Methionine is the most distinctive residue of the binding site on this bacterial DUF3617 domain-containing protein. It recurs in strands, helices and loops, offering a pliable, nonpolar surface to a 69-residue minibinder with two helices at the interface.

Target sequence: MHNYLYVALISLFISSAWAETPKDMPKRKSGLWDLSMKMDAGPAPMRMQQCVDEKSDDLMQQQGEKQTKANCSKNTFSKAGNRVTSESVCKIGETTATTKAVFSGDFSTAYRGEIHSSYSPPMHGMKESNQTIEAKWLGPCKTGQKPGDVMMPGMGTMNPAEMMKNLPKGVGGR

Starting binder: PANIFAFLIQKALKYQLLVAIYMKKRKKRDEEDDGMTEEEKKEETERVFKKNFLISYLLMYFGLEVDDD

A model of the two together, with the target as the first chain:
């Protein structure tokens, strides 16, 4: 069953939650972003920087939607002011993750996410998790950085095009 | 519809999976006597975890996934 109908233009625009489509959602400012992810019982927080532009960011958002459609039986969100609450039910391998997340900030220059998930069956013995995501715009990308570049302490700079040239066997679409 | 939150949730889920694998592997490694200090074991396991997440993050641009753990 199609969850979208390409019906008359009027019906499509009227029934579309355009206020909640990519065109209404805040976009990250182009430039250098500082990103971190942390879990309560995990390794030290993962920190990285990414040079972004609108085109590369739109691509990442589209891939996120593709993965959501492929893996999730529920994916809803609601927005109130500078807060977005999300609820999802998604498969990860043989496990189903039920996730409730709250994102806050202006999203164009900074945001924070608090993410709680529970797993059925437990995922490698983990029954639940609490995760924090933080992101902050730092200004323009530095000289020599290109959109898509990701920098992680101790690992240098990585780029999607460079990654495709050096893919090991067994990495790729399944 | 494309939006940043779908991306954030998918990356959060991948991060959760890789953390779960990291915790399991670190526990197994902590039980082995391989001549490494506890700090060396931790550093090596964390480096592998970071590498795997970074690869997964970059492959998302192409709609690809890292094959198995």
């Amino acid at each position: 069953m199609h969850n979208y109908l390409y019906v008359a233009l009027i019906s499509l625009f009227i029934s579309s939650a355009w206020a909640e489509t990519p065109k209404d959602m805040p976009k990250r400012k182009s430039g250098l972003w500082d990103l971190s992810m942390k879990m309560d019982a995990g390794p030290a927080p993962m920190r990285m920087q990414q040079c972004v532009d609108e085109k590369s960011d739109d691509l990442m958002q589209q891939q996120g939607e593709k993965q959501t459609k492929a893996n999730c039986s529920k994916n809803t969100f609601s927005k109130a002011g500078n807060r977005v609450t999300s609820e999802s039910v998604c498969k990860i391998g043989e496990t189903t993750a039920t996730t409730k997340a709250v994102f806050s900030g202006d999203f164009s220059t900074a945001y924070r996410g608090e993410i709680h998930s529970s797993y059925s069956p437990p995922m490698h013995g983990m029954k639940e998790s609490n995760q924090t995501i933080e992101a902050k715009w730092l200004g323009p990308c530095k000289t020599g950085q290109k959109p898509g570049d990701v920098m992680m302490p101790g690992m240098g700079t990585m780029n999607p095009a460079e990654m495709m040239k050096n893919l090991p066997k067994g990495v790729g679409g399944r | 519809p494309a939006n940043i939150f779908a991306f954030l949730i998918q990356k959060a889920l991948k991060y959760q999976l890789l953390v779960a694998i990291y915790m399991k592997k670190r526990k197994k490694r902590d039980e082995e006597d391989d001549g490494m200090t506890e700090e060396e074991k931790k550093e090596e396991t964390e480096r592998v975890f970071k590498k795997n997440f970074l690869i997964s993050y970059l492959l998302m641009y192409f709609g690809l996934e890292v094959d198995d753990d």

All structures and effects described here come from computation, and none from experiment. Each mutant is made from, and compared with, the best design so far, called the reference. Replacements are always in the binder.

## Positions 5 and 15

The first mutant is Phe5Met/Tyr15Glu. Phe5 lies against the target's Met25, Val84, Phe103 and Phe107, while Tyr15 hydrogen-bonds to the backbone of target Met37 and touches Met39 and Met46. Predicted binding after these replacements is far weaker. No reliable pose emerges. Removing rings from nonpolar surroundings and adding a charge are plausible causes, but their effects cannot be separated.

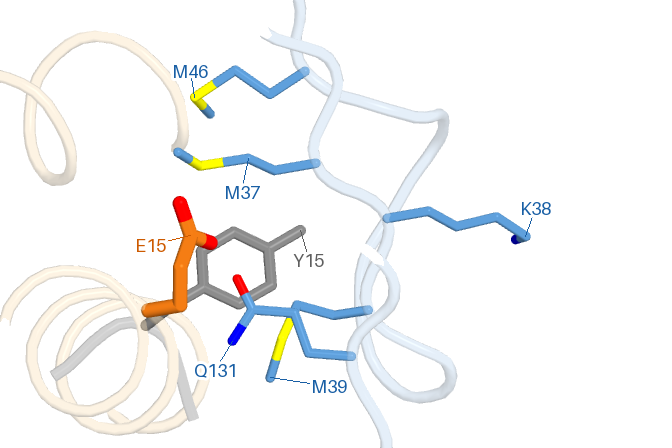
Tyr15Glu near target Met37, Met39 and Met46, with the old side chain gray, the new one orange and target residues blue. Throughout, dashed lines are the polar contacts of just the one model drawn; some don't hold up in repeat predictions, and the text doesn't count them.

## Positions 61 and 64

Tyr61Met/Leu64Gly replaces a second-helix tyrosine, which hydrogen-bonds to target Gln50 and touches Leu59, Met60 and Pro160, and a loop leucine beside target Met164. Predicted affinity stays about the same. Met61 retains only Met60 and Gly64 has no persistent partner, suggesting that the lost contacts are dispensable.

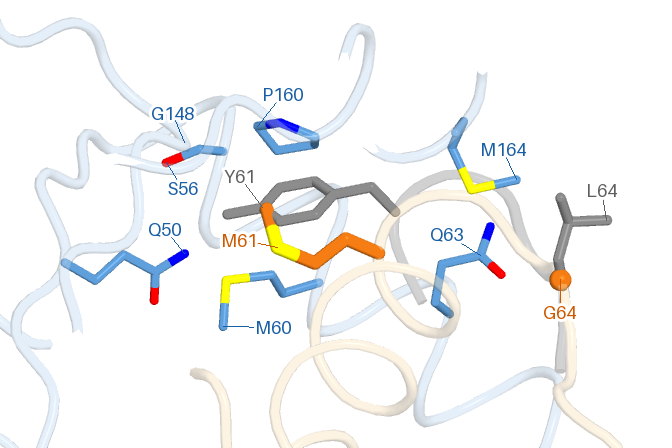
Tyr61Met/Leu64Gly among target Gln50, Met60, Pro160 and Met164.

## Positions 16 and 53

In Gln16Glu/Phe53Arg, the original glutamine hydrogen-bonds to the target's Ser117, Tyr119 and Gln131, and the phenylalanine rests on its Met37, Met46 and Met48. Should the binder carry both replacements, its affinity is expected to hold roughly steady. Glu16, similar in shape to glutamine, keeps those bonding partners. Arg53 retains only Met46, perhaps through the nonpolar part of its chain.

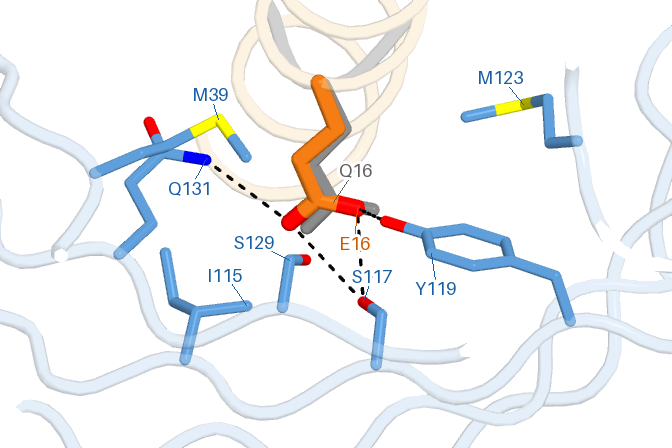
Gln16Glu near target Ser117, Tyr119 and Gln131.

## Position 20

Ala20Leu enlarges a first-helix residue facing the target's loop residues Met123, His124 and Met126. For this mutant, the computed result is a gain in binding over the reference. Leu20 keeps these neighbors and also reaches target Met39, probably filling nonpolar space that alanine leaves open. The mutant becomes the reference.

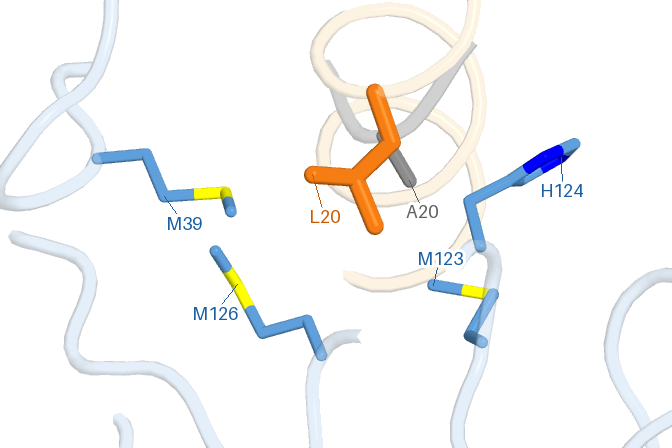
Ala20Leu among target Met39, Met123, His124 and Met126.

## Position 67

Asp67Tyr alters a residue in the binder's tail that only grazes target Gly170 and Gly173. In the model, this mutant seems to bind about as strongly as the reference. Tyr67 finds no lasting partner, so the position probably lies outside the working interface.

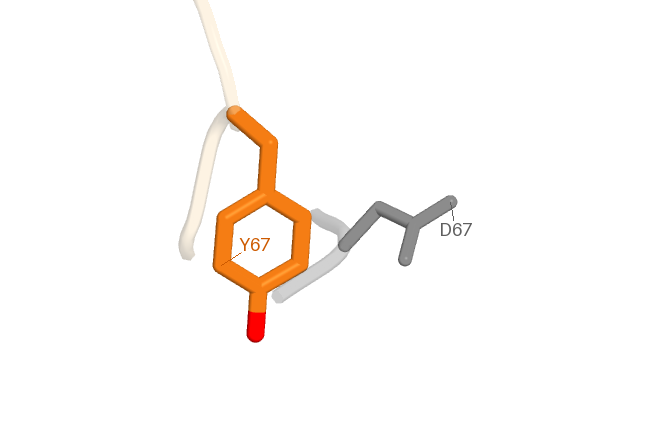
Asp67Tyr, with the old binder laid onto the new pose and no target residue close enough to draw.

## Positions 5 and 62

Phe5Asp/Phe62Tyr changes the ring nestled among target Met25, Pro26, Phe77, Val84, Phe103 and Phe107, along with another that touches target Pro160. The predicted effect on binding is strongly negative. Again there is no trustworthy pose. Burying a carboxylate in a nonpolar pocket is costly, and both mutants lacking Phe5 fare badly, although neither isolates that position.

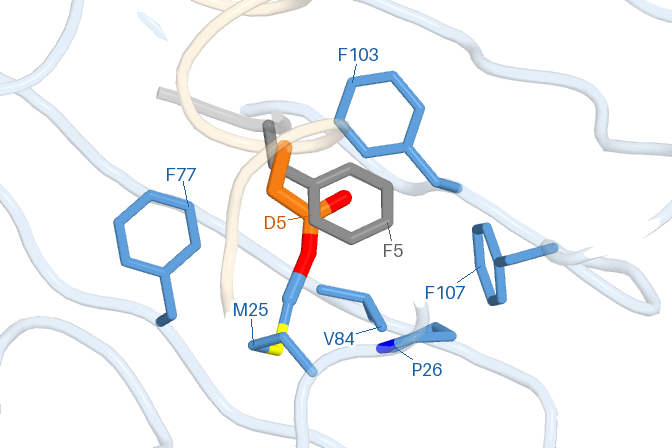
Phe5Asp amid target Met25, Phe77, Val84, Phe103 and Phe107.

## Position 4

Ile4Trp acts at the start of the first helix, where isoleucine touches target Gln61. Modelled binding after the replacement is weaker. Trp4 nevertheless adds the target's Arg28, Phe107 and Tyr111 and hydrogen-bonds to the backbone of its Pro26. The contacts do not explain the loss, though so large a ring may disturb the seating of the helix.

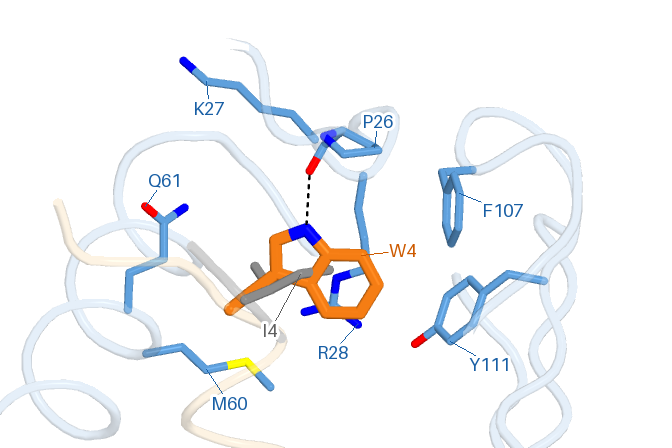
Ile4Trp near target Pro26, Arg28, Gln61, Phe107 and Tyr111.

## Positions 15 and 61

Tyr15Phe/Tyr61Lys replaces tyrosines that, in the reference, hydrogen-bond to the target's Met37 backbone and Ser56, respectively. Predicted affinity is essentially unchanged. Phe15 loses its bond but stays against Met37 and Met46 and adds Met39, while Lys61 bonds to the backbone of target Gly148. Packing thus appears to matter more than the hydroxyl at position 15.

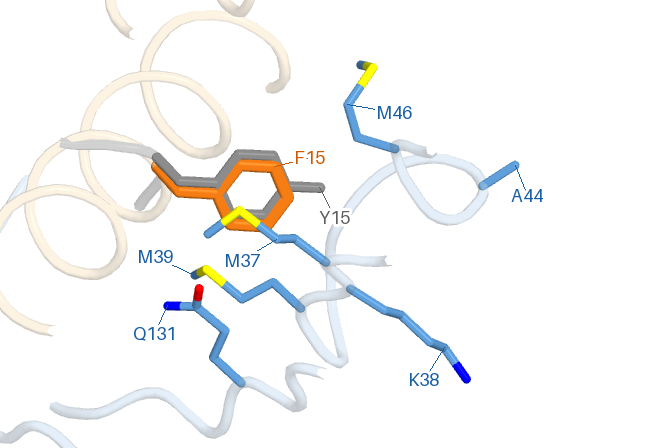
Tyr15Phe beside target Met37, Met39 and Met46.

## Position 6

Ala6His modifies a first-helix residue adjoining target Gly64 and Phe77. With histidine here, affinity is expected to remain much as it is. His6 adds target Glu65 and a hydrogen bond to Thr68, but binder Gln16 loses its bond to target Ser117. Gains and losses may offset one another.

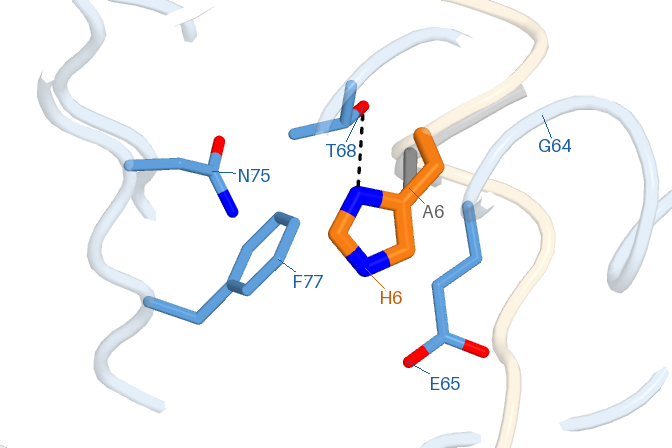
Ala6His near target Gly64, Glu65, Thr68 and Phe77.

## Positions 4 and 7

In Ile4Val/Phe7Asp, the outgoing isoleucine touches target Gln61, and the phenylalanine covers target Met60 and Gly64. The binding calculation shows approximate parity with the reference. Val4 meets the target's Arg28 and Asp57, while Asp7 stays by Met60 and bonds to Gln61 through its own backbone. This partly polar surface may accommodate a charge fairly easily.

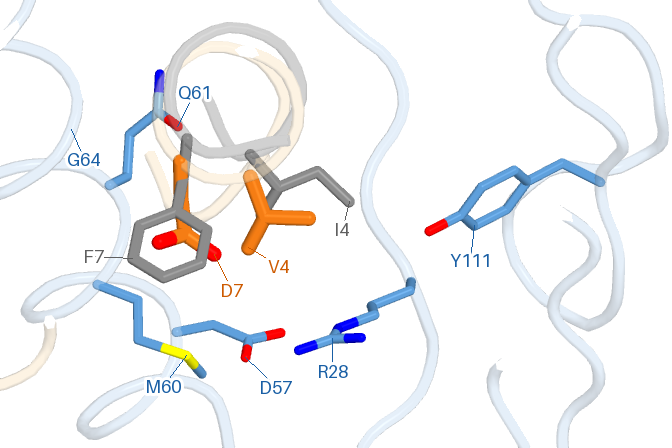
Ile4Val/Phe7Asp near target Arg28, Asp57, Met60 and Gln61.

## Position 12, arginine

Ala12Arg replaces a first-helix alanine in only faint contact with the target's strand residues Met37, Ile115, Gln131 and Ile133. The mutant is predicted to bind far less strongly than the reference. Arg12 hydrogen-bonds to target Thr99 and meets Ile115, but binder Ile9 loses target Phe103 and binder Tyr15 loses target Met46. A long, charged chain probably displaces the helix from the strands.

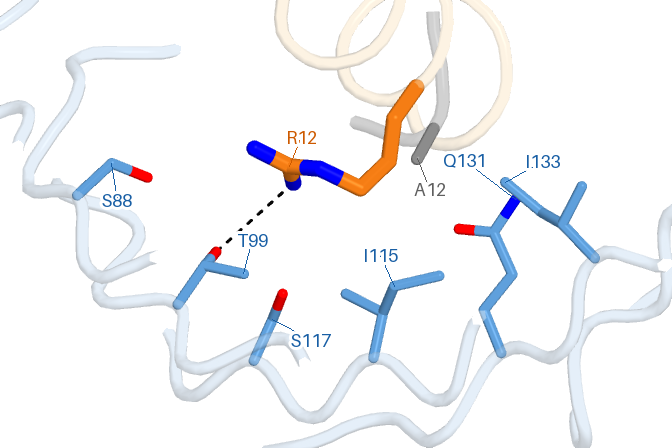
Ala12Arg near target Thr99, Ile115, Gln131 and Ile133.

## Position 12, asparagine

Ala12Asn puts an amide in place of the same lightly engaged methyl group. Its computed effect on binding is negative, though less so than arginine's. Asn12 hydrogen-bonds to target Gln131, yet binder Ile9 again parts from target Phe103. Both results suggest a cramped site where a new hydrogen bond cannot repay added bulk and polarity.

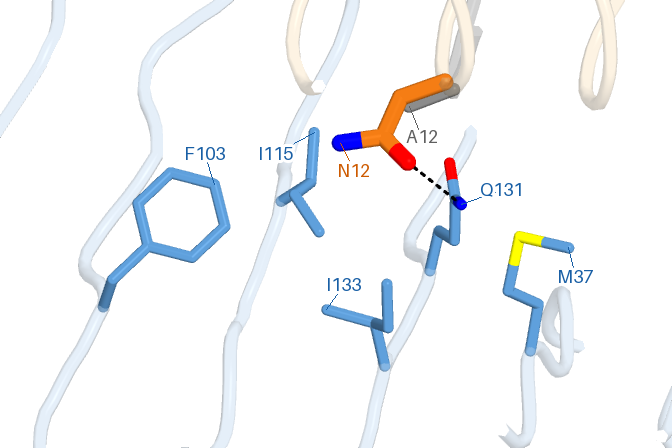
Ala12Asn near target Met37, Phe103 and Gln131.

## Positions 8 and 64

Leu8Ile/Leu64Ile exchanges two leucines for their isomer, one lying on target Phe103 and Tyr111, the other on target Met164. Predicted binding afterward is about the same. Both isoleucines keep those partners, presumably because size and hydrophobicity are conserved.

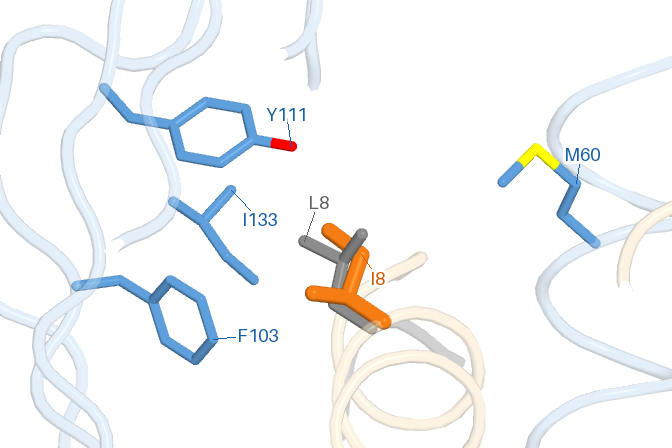
Leu8Ile beside target Phe103 and Tyr111.

## Positions 10 and 49

Gln10Leu/Phe49Met replaces a first-helix glutamine, which touches target Gln67 and hydrogen-bonds to Asn71, and a second-helix ring on target Pro43 and Met46. Predicted affinity goes up. Leu10 gives up the bond but lies against the target's Gln67, Thr68 and Cys90, while Met49 keeps the ring's partners. Nearby, binder Ile9 and Leu13 reach target Ala101 and Ala97, respectively. Better nonpolar packing is a likely reason, although neither replacement can be credited alone. Both join Leu20 in the reference.

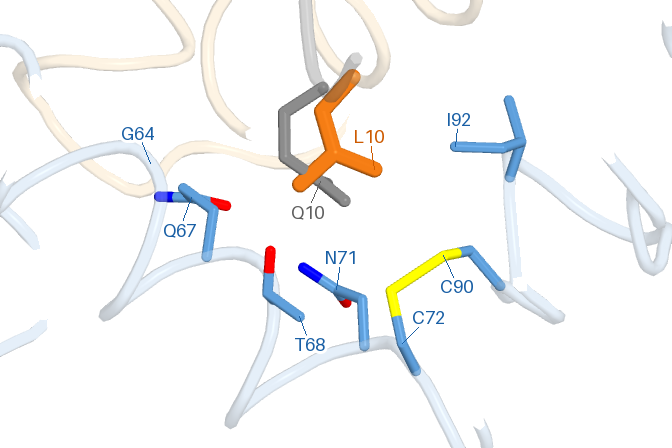
Gln10Leu near target Gln67, Thr68, Asn71 and Cys90.

## Position 15

Tyr15Phe is now made alone, in a reference where the tyrosine touches target Met39 and Met46 without a hydrogen bond. Without the hydroxyl, the binder is expected to keep about the same affinity. Phe15 retains both methionines and adds target Met37, again suggesting that the ring does the work. The reference keeps its tyrosine.

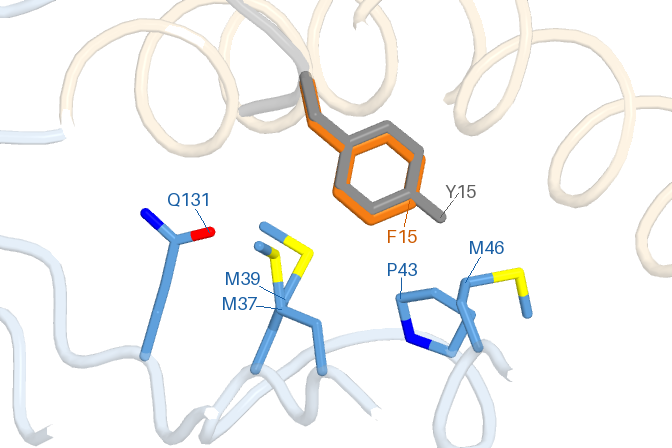
Tyr15Phe among target Met37, Met39 and Met46.

## What the target asks of a binder

The best design carries Gln10Leu/Ala20Leu/Phe49Met. It has a confidently modelled interface and is predicted to bind far better than the starting design.

Final binder: PANIFAFLILKALKYQLLVLIYMKKRKKRDEEDDGMTEEEKKEETERVMKKNFLISYLLMYFGLEVDDD

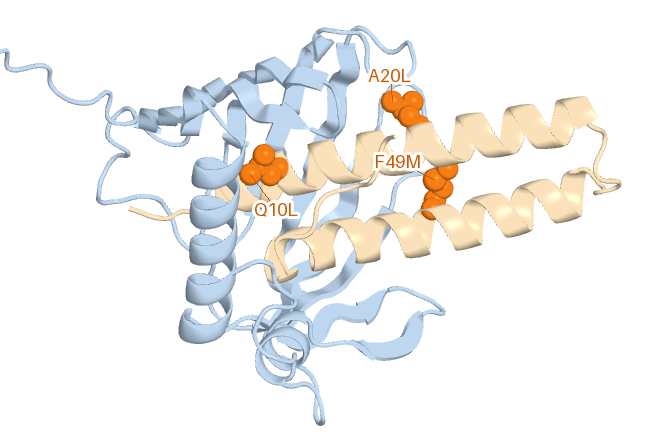
The final complex, with the target pale blue, the binder pale orange and side chains that differ from the start as orange spheres.

The predictions favor a largely nonpolar face on the binder's first helix. Phe5 occupies the pocket around target Phe103 and Phe107, leucine or isoleucine suits position 8, and either tyrosine or phenylalanine suits position 15. Leu20 against the target's Met123 loop is the only isolated gain, while Leu10 and Met49 are favored as a pair. On the second helix, binder Phe53, Leu54, Tyr57 and Leu58 cover a methionine-rich surface, although Arg53 is tolerated alongside Glu16. Positions 6, 7, 61, 64 and 67 appear permissive.

The predictions argue against tryptophan at position 4, against larger polar residues in place of Ala12 and, less conclusively, against giving up Phe5. Overall, they favor nonpolar side chains sized to the available space over additional hydrogen bonds.